An antibody at this site on FlaF, a flagellar protein from Phyllobacterium, faces a mixed surface: helices where carboxylates and arginines lie among nonpolar side chains, and loops with exposed backbone. Covering the nonpolar parts also strips water from polar groups, which then need new partners.

Target: MYQARYDDIMNDGADEARERERSLFDQSIVMLEAARDESGYASKGVEAVYFTSRLWMIVIEDLGSPANGLPPQLRASLISIGLFILRQLEAIRQETSRDYDSIIDITKTIRDGL

Starting antibody Fv: VH: QVQLQQSGSEMARPGASVKLPCKASGDSFDFYGIHWVKQRHGHGPEWIGNIQTERGKTNYAEKFKNKVTLTVDRSSRTVYMHLSRLTSEDSAVYYCTRRSFLSEEHYWGQGTSLTVSS VL: DILMTQTPLSLPVSLGDQASISCRSSQNFLSSSGNIYREWYLQRPGQSPKLLIYKTSMRASGVPDRFSGSGSGTDFTLKISRVEAEDLGIYYCFQLYSRTRTFGGGTKLEIK

Backbone model:
């Protein structure tokens, strides 16, 4: 019902694009918080790492394109953050870290600056 | 890097149909719609419509509603623009575009030059 | 669909001149977020259009401050304070509203 109305609007305006982008970071945060708070099972961690890793790989590819249009210094800064997050997610996947909070805090900062 | 690959040139006879591809690189295909723009030589651009690649939902300018159909093949990350009942008025360059991440810019394909002649 | 009327069709200038290009839409509608999506593009020969101004008055990243946009009601204007050689080409106004997207007919900025 609610999804059908947004789909009919074809959310491609500037404000709608930013909201879609913000929602991806929200979903990453929600999944990472759930994984952080999980006891006993590793399934939420697997899903959170997968989603968040895919998100940042897509973001890095897009920001690496010269035609993206953001200033080069901002693109480089966001790419560096993404690479750090991917390294932290790999450490969580390999069970050499459980530091979800660092990734969550950075992701909230990025989301809030959109 | 993100690229939109289009065919360079297409030829068709009046009355025929043609199917123009726009292949997107990368895994961001599902996050953004693909827009199509027509530009006849010596004229300004005209927005044709867009397709939301995730669900295949389409939106068309009224002028193109009965001329154009947009479809998506998600497995090949390709959008197709189908043009029917071609006339010489359909001879133009056709661009596909996609919004870039966090920016007000779009990525533009190189354009397909369609020539309709007998 | 929205009709966009762009004037002038041709604007001959000398380098260093001030230039002004006008666009009138048949109607404006605010988006659900309260914005009017009015844009200006520059197209140089052999290139796709390049965004200069969005949301009526906001310069796109990397666009020099000699470009400015303004609007009132259904009218909106692009001004160039000092024309440089790189500014030559065809300018298009554009209105983007949720489902309606229309380009103006174009203004060719060229040397006298």
């Amino acid at each position: 019902m609610y999804q059908a109305r947004y789909d009919d609007i074809m959310n491609d305006g500037a404000d709608e694009a930013r909201e879609r982008e913000r929602s991806l970071f929200d979903q990453s945060i929600v999944m990472l918080e759930a994984a952080r708070d999980e006891s006993g099972y590793a399934s939420k961690g697997v899903e959170a790492v997968y989603f968040t890793s895919r998100l940042w790989m897509i973001v890095i590819e897009d920001l690496g394109s010269p035609a993206n249009g953001l200033p080069p210094q901002l693109r480089a800064s966001l790419i560096s953050i993404g690479l750090f997050i991917l390294r932290q997610l790999e450490a969580i996947r390999q069970e050499t870290s459980r530091d979800y909070d660092s990734i969550i805090d950075i992701t909230k900062t990025i989301r809030d600056g959109l | 890097q993100v690229q939109l690959q289009q065919s360079g040139s297409e030829m068709a006879r009046p009355g025929a149909s043609v199917k123009l591809p726009c292949k997107a690189s990368g895994d961001s295909f599902d996050f953004y719609g693909i827009h199509w723009v027509k530009q006849r030589h010596g004229h300004g651009p005209e927005w044709i419509g867009n397709i939301q690649t995730e669900r295949g939902k389409t939106n068309y300018a009224e002028k193109f509603k009965n001329k154009v159909t947009l479809t998506v093949d998600r497995s090949s990350r390709t959008v197709y623009m189908h043009l029917s009942r071609l006339t010489s008025e359909d001879s133009a360059v056709y661009y596909c575009t996609r919004r870039s991440f966090l920016s007000e810019e779009h990525y533009w394909g190189q354009g397909t030059s369609l020539t309709v002649s007998s | 669909d929205i009709l966009m009327t762009q004037t002038p069709l041709s604007l001959p200038v000398s380098l260093g001149d001030q230039a002004s290009i006008s666009c009138r839409s048949s109607q404006n509608f605010l988006s659900s977020s309260g914005n009017i999506y009015r844009e200006w593009y520059l197209q140089r020969p052999g290139q796709s259009p390049k965004l200069l101004i969005y949301k009526t008055s906001m310069r796109a990243s990397g666009v020099p401050d000699r470009f400015s946009g303004s609007g009132s009601g259904t009218d909106f204007t692009l001004k160039i304070s000092r024309v440089e050689a790189e500014d030559l080409g065809i300018y298009y106004c554009f209105q983007l509203y949720s489902r309606t997207r229309t380009f103006g007919g174009g203004t060719k900025l060229e040397i006298k």

All structures and binding effects here are model predictions, and experiments might disagree. Numbering is sequential along each chain. Antibody residues are labelled heavy or light, and unlabelled residues are the target's. The starting sequence is the first working design, against which mutants are compared until one replaces it.

Heavy Ser28Trp/His35Lys/Ser103Asp with light Leu96His is a large predicted loss for binding. The pose shifts, and heavy Lys35 drops the histidine's hydrogen bond to Asp12. In CDR-H3, heavy Asp103 bonds to the Gly69 backbone, giving up the serine's links to Arg18 and Asn68. These lost polar contacts may outweigh heavy Trp28 settling against Ile58.

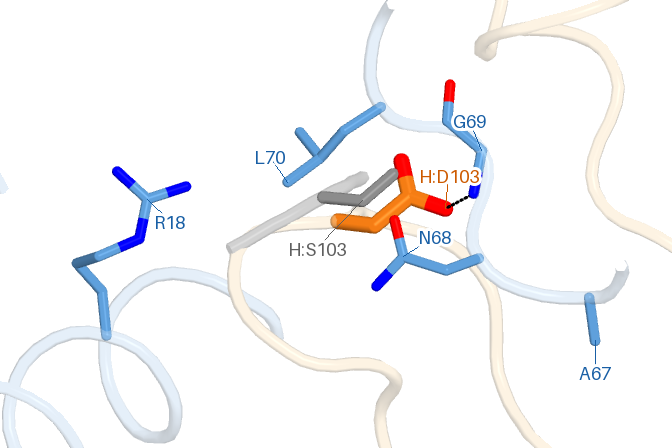
Heavy Ser103Asp near Arg18, Asn68 and Gly69, with the old side chain gray, the new one orange and target residues blue. In every panel, a dashed line is a polar contact in that particular model; the description keeps to bonds found in a majority of the models.

Owing to heavy Gln52Asn/Glu105Gln, the modelled complex strengthens, and this becomes the working design. Heavy 52 moves from grazing Asp7 and Met10 to grazing Tyr6, while heavy 105 stays at the edge of the Ala67–Gly69 loop. Shedding negative charge may suit an acidic target, but the contacts do not explain the gain.

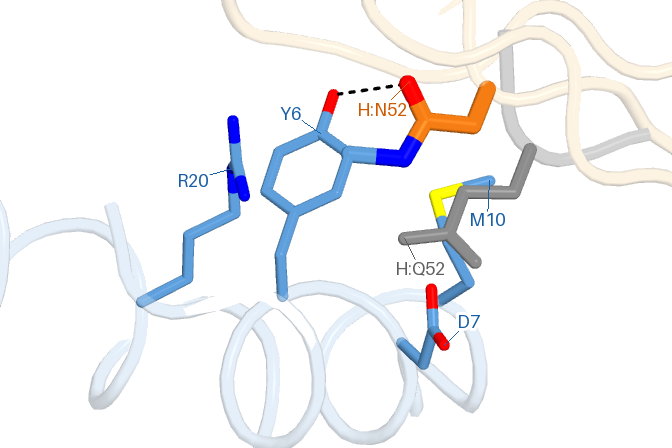
Heavy Gln52Asn near Tyr6, Asp7 and Met10.

Heavy Phe31Asp/Asn52Gln/Arg55Asp/Ser100Pro seems to diminish predicted affinity sharply. No reliable pose emerges, so the new contacts are unknown. Heavy Phe31 in CDR-H1 had covered Leu24, Leu55 and Ile58, poor surroundings for a carboxylate, and proline could distort CDR-H3 beside Asn68.

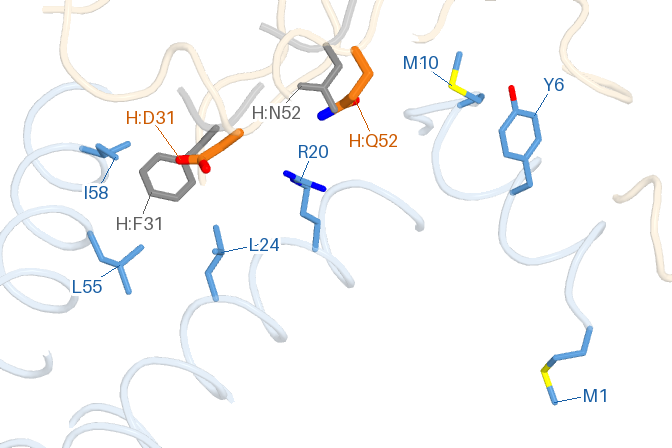
Heavy Phe31Asp/Asn52Gln with Tyr6, Leu24, Leu55 and Ile58.

Heavy Ser100Ala with light Ser98Lys is computed to be favorable for binding, and both changes carry forward. Alanine rests against Asn68 as serine did, so the hydroxyl appears dispensable, and light 98 has no lasting target contact before or after. Hydrogen bonds appear at Asn11, Asp15 and Asn68 and disappear at Asp12, leaving the cause unclear.

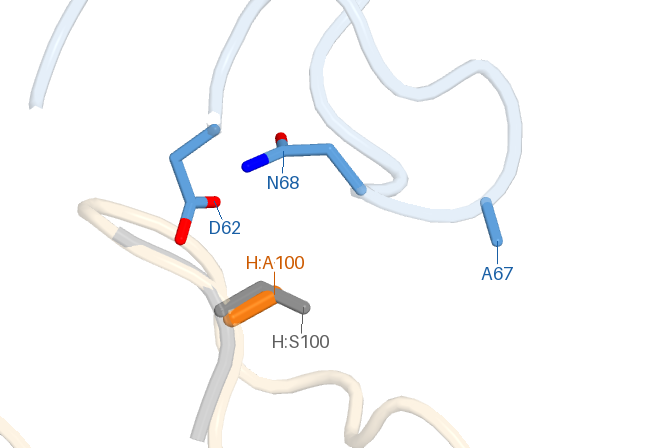
Heavy Ser100Ala beside Asp62, Ala67 and Asn68.

Once heavy Phe29Tyr/Phe31Trp/Arg98Lys/Tyr107Ser is introduced, the antibody is expected to bind much more weakly. Heavy Trp31 extends to Phe51 and Leu55, and heavy Lys98 keeps the salt bridge to Asp62. Heavy Ser107, however, forfeits the tyrosine's hydrogen bonds and packing across Asp62, Ser65, Ala67 and Asn68, a possible but unisolated cause.

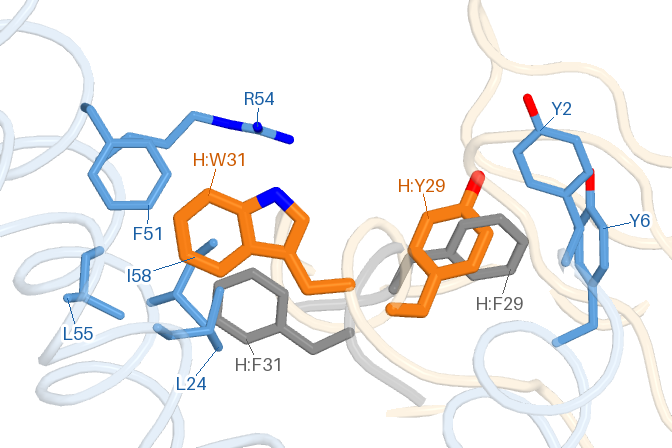
Heavy Phe29Tyr/Phe31Trp with Leu24, Phe51, Leu55 and Ile58.

Heavy Tyr32Arg with light Ser61Pro is a large loss for modelled binding. Heavy Tyr32 had hydrogen-bonded to Glu21, which the arginine only brushes despite its complementary charge. Light Pro61 meets Leu70, and the pose shifts. Geometry may matter more than charge here.

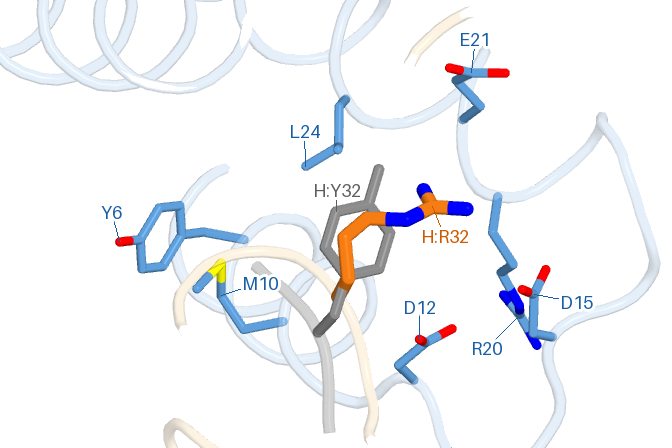
Heavy Tyr32Arg near Arg20, Glu21 and Leu24.

With heavy Gly26Leu/Tyr107Glu, the predicted complex stays about as strong as before, and the changes are not kept. Heavy Glu107 retains Ala67 but trades the tyrosine's hydrogen bonds for a like charge near Asp62. Heavy Leu26 now leans on Glu61, and new packing at Met10 and Leu24 may also compensate. Losing this tyrosine therefore need not be costly.

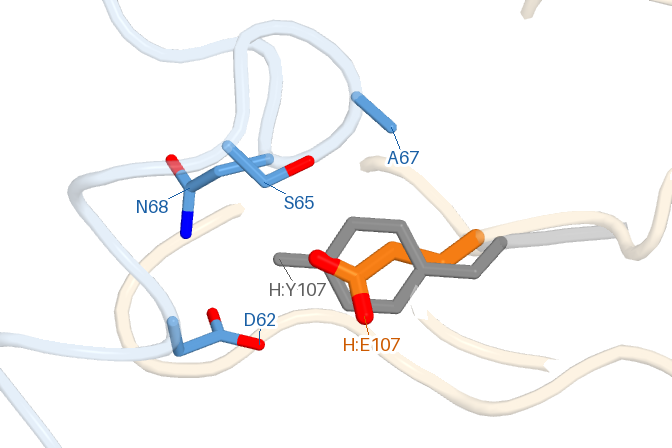
Heavy Tyr107Glu beside Asp62, Ser65, Ala67 and Asn68.

Heavy Phe101Ala/Leu102Phe with light Tyr37Phe/Ser61Pro seems to lower computed affinity. Heavy Ala101 keeps its backbone bonds to Asp62 and Asn68 but vacates Phe25 and Val59, which heavy Phe102 takes over while reaching Leu78 and Ile110. Light Phe37 lacks the hydroxyl that bonded to Asp15 and Glu16. The rearranged packing may not repay those polar losses.

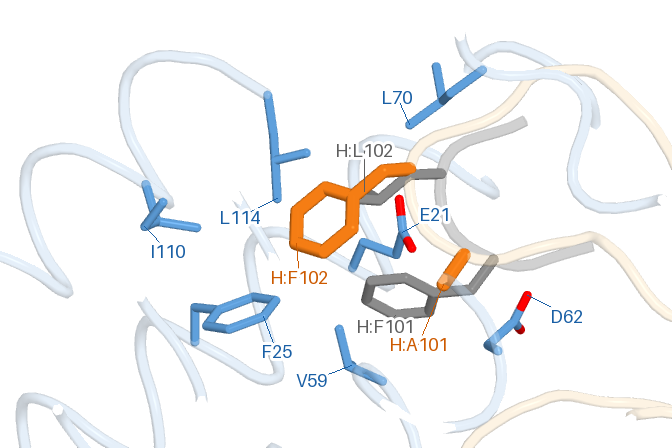
Heavy Phe101Ala/Leu102Phe among Glu21, Phe25, Val59, Ile110 and Leu114.

Heavy Phe31Leu/Gly33Glu with light Ser31Asp/Arg99Ile is predicted to be unfavorable for binding. Heavy Leu31 still covers Leu24 and Ile58, heavy Glu33 lies against Arg20, and the changed light residues make no lasting contact. The pose shifts and heavy Tyr32 loses its bond to Glu21, perhaps because of the added bulk next door.

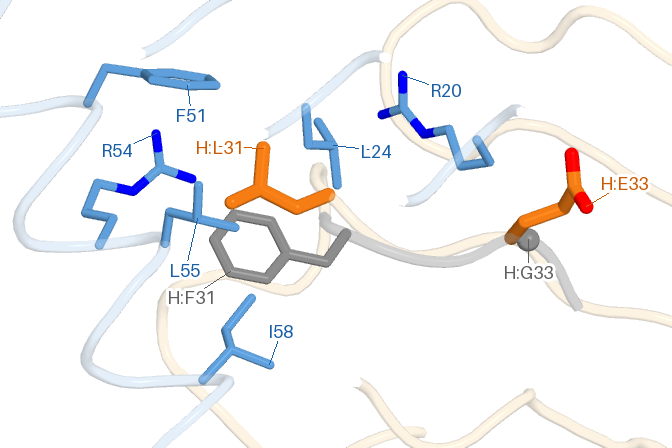
Heavy Phe31Leu/Gly33Glu near Arg20, Leu24 and Ile58, with the old binder laid onto the new pose.

Once heavy Glu54Leu and light Ser61Leu are introduced, the antibody becomes a weaker binder in the model. Heavy 54 loses a marginal touch on Tyr6. Light Leu61 covers Leu70 and Pro71, which serine only skimmed, while light Lys55 leaves Ala14. These small differences do not explain the loss.

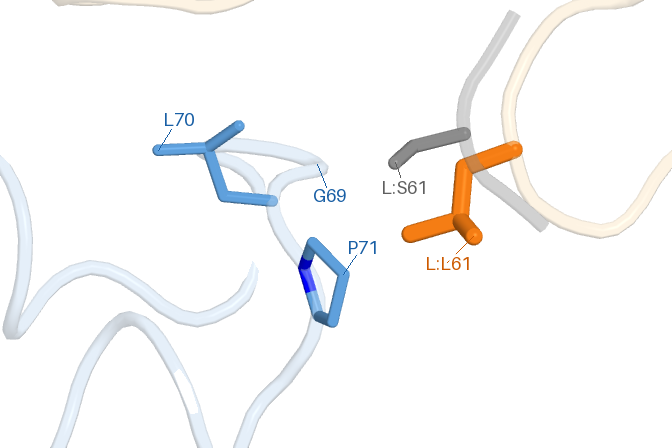
Light Ser61Leu beside Gly69, Leu70 and Pro71.

Heavy Phe101Met/Gln105Ser with light Tyr37Glu/Arg99Gly is a predicted gain for binding and becomes the working design. Heavy Met101 exchanges Glu21 and Phe25 for Ile58, keeping Val59 and the backbone bonds; its flexibility may suit this recess. Light Gly99 gains a backbone bond to Asn11, while heavy 105 stays peripheral. Light Glu37 gives up bonds to Asp15 and Glu16 for the Ala14 backbone, despite its like charge near Glu16. No single change can take the credit.

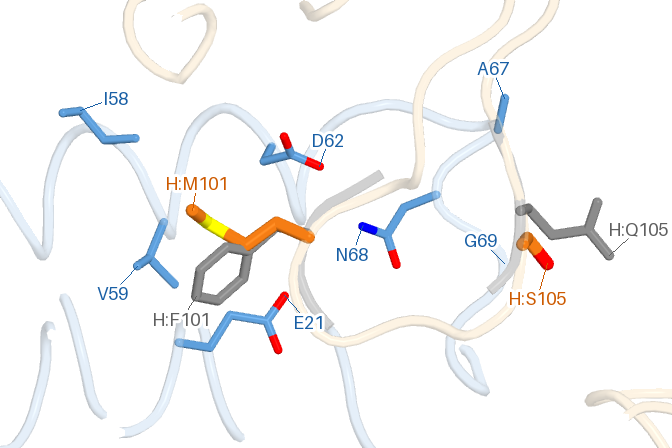
Heavy Phe101Met/Gln105Ser with Ile58, Val59, Asp62 and Asn68.

Owing to heavy Gly33Asn/Arg98Asn/Arg99Lys with light Gly99Asn, the computed complex weakens. Heavy Asn33 bonds to the Gly13 backbone and heavy Lys99 pairs with Glu21, but the pose shifts. Short, neutral heavy Asn98 loses the Asp62 salt bridge, and light Asn99 loses the Asn11 bond, which together may outweigh the additions.

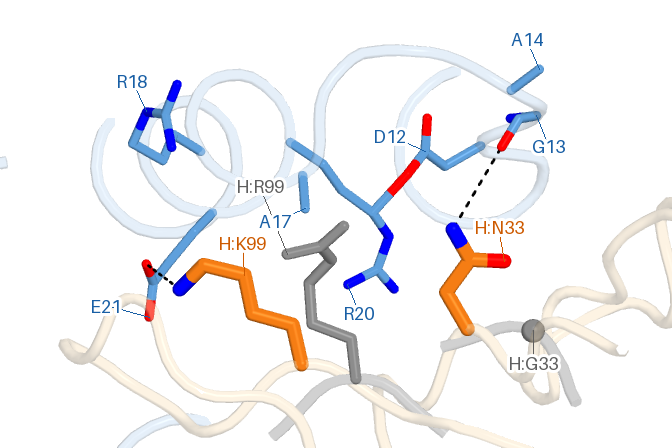
Heavy Gly33Asn/Arg99Lys near Gly13, Arg18, Arg20 and Glu21.

Heavy Asn50Arg/Leu102Gly with light Asn35Thr/Glu37Arg seems to cut modelled affinity greatly. Heavy Gly102 keeps its backbone bond to Glu21 but uncovers Leu63 and Leu114, plausibly leaving a cavity. Light Arg37 gains a salt bridge to Asp15 without rescuing the mutant, and the other changed residues remain marginal.

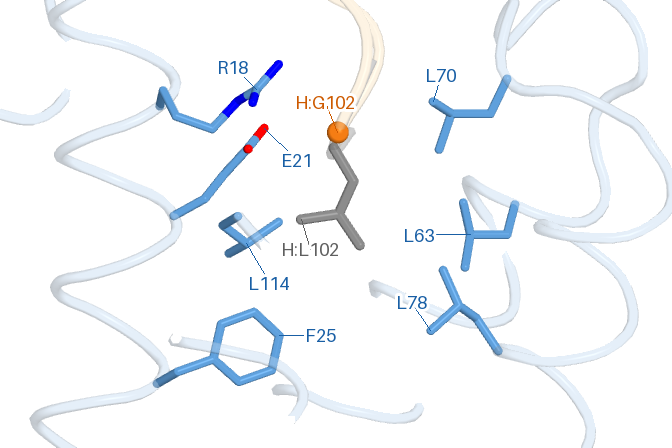
Heavy Leu102Gly near Glu21, Leu63 and Leu114.

Heavy Ser103Asn/Tyr107Phe is expected to be strongly unfavorable for binding. Heavy Phe107 preserves the tyrosine's packing but cannot hydrogen-bond to Asp62, possibly leaving that carboxylate covered and short of partners. Heavy Asn103 keeps the bond to Asn68 but loses the backbone bond to Arg18, as aspartate did, suggesting that serine's small size matters.

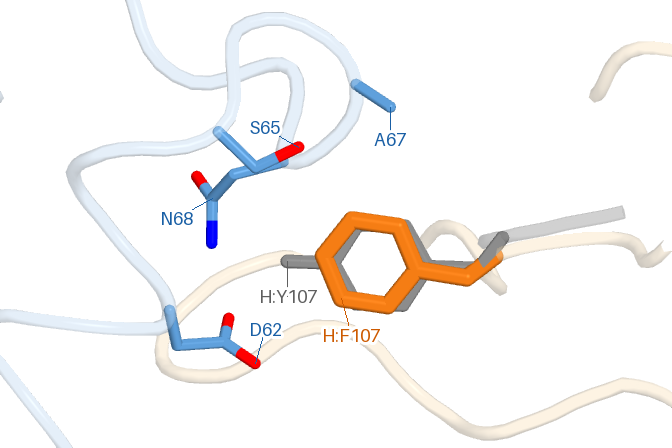
Heavy Tyr107Phe against Asp62, Ser65, Ala67 and Asn68.

Once heavy Ser28Val/Glu104Leu is introduced, the antibody becomes a weaker predicted binder. Heavy Val28 cannot replace the serine's hydrogen bond to Asp62. Heavy Leu104 swaps the Arg18 salt bridge for packing against Ala14 and Arg18. Either polar loss could contribute.

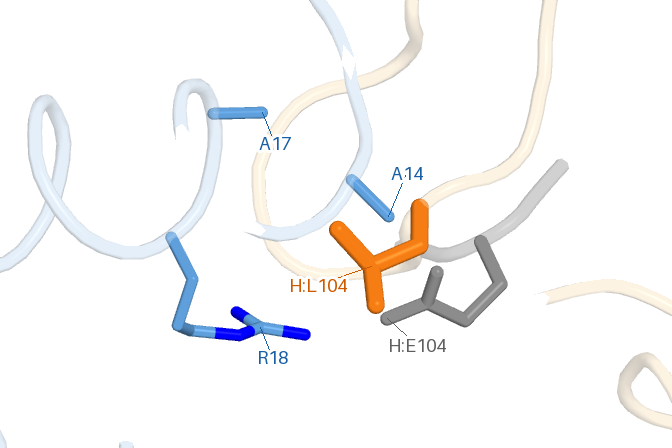
Heavy Glu104Leu beside Ala14, Ala17 and Arg18.

Heavy Glu104Phe/Ser105Gln is roughly binding-neutral in the model and is not kept. Heavy Phe104 meets Ala14 and heavy Gln105 meets Gly69, while the Arg18 salt bridge again disappears. That bridge thus looks replaceable, which casts more suspicion on heavy Ser28Val in the previous mutant.

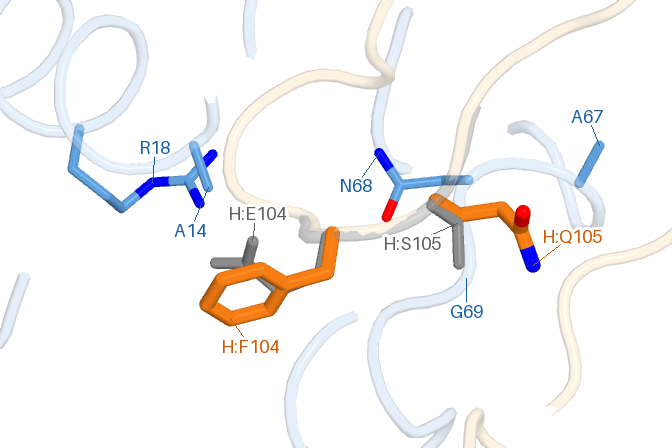
Heavy Glu104Phe/Ser105Gln with Ala14, Arg18 and Gly69.

The best design carries heavy Gln52Asn/Ser100Ala/Phe101Met/Glu105Ser and light Tyr37Glu/Ser98Lys/Arg99Gly. Its interface is confidently modelled, and its predicted binding is far better than at the start.

Final design: VH: QVQLQQSGSEMARPGASVKLPCKASGDSFDFYGIHWVKQRHGHGPEWIGNINTERGKTNYAEKFKNKVTLTVDRSSRTVYMHLSRLTSEDSAVYYCTRRAMLSESHYWGQGTSLTVSS VL: DILMTQTPLSLPVSLGDQASISCRSSQNFLSSSGNIEREWYLQRPGQSPKLLIYKTSMRASGVPDRFSGSGSGTDFTLKISRVEAEDLGIYYCFQLYKGTRTFGGGTKLEIK

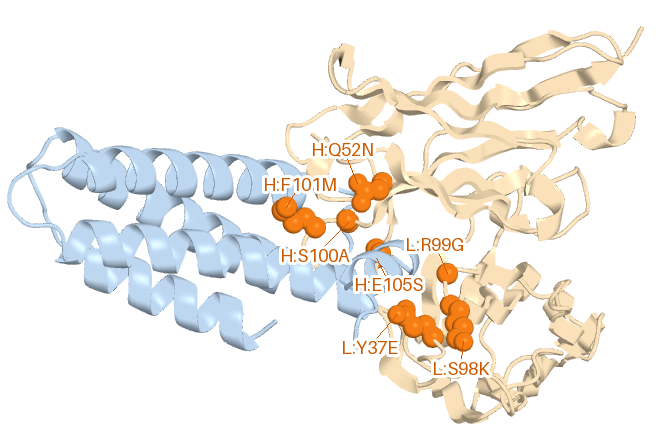
The whole final complex, with the target pale blue, the binder pale orange and side chains that differ from the start as orange spheres.

Because every mutant combines changes, preferences at single positions are inferences. The predictions favor an interface centered on CDR-H3: small heavy Ala100 and Ser103 beside Asn68, nonpolar heavy Met101 against Ile58 and Val59, and heavy Leu102 against Leu63 and Leu114, with backbone bonds to Arg18, Glu21, Asp62 and Asn68. They favor hydrogen-bond donors around Asp62, namely heavy Ser28, Arg98 and Tyr107, although one mutant tolerates glutamate at heavy 107. In CDR-H1 they favor heavy Phe31 over Leu24 and Ile58, and heavy Tyr32 bonded to Glu21. Light Glu37 and Gly99 accompany a gain, while heavy 104 and 105 allow some variety.

The modelled results argue against stripping the side chains from heavy 101 or 102, enlarging heavy 33 or 103, and placing proline or leucine at light 61. An extra salt bridge or more nonpolar contact is no assurance of a predicted gain, especially when existing hydrogen bonds are lost or the pose moves.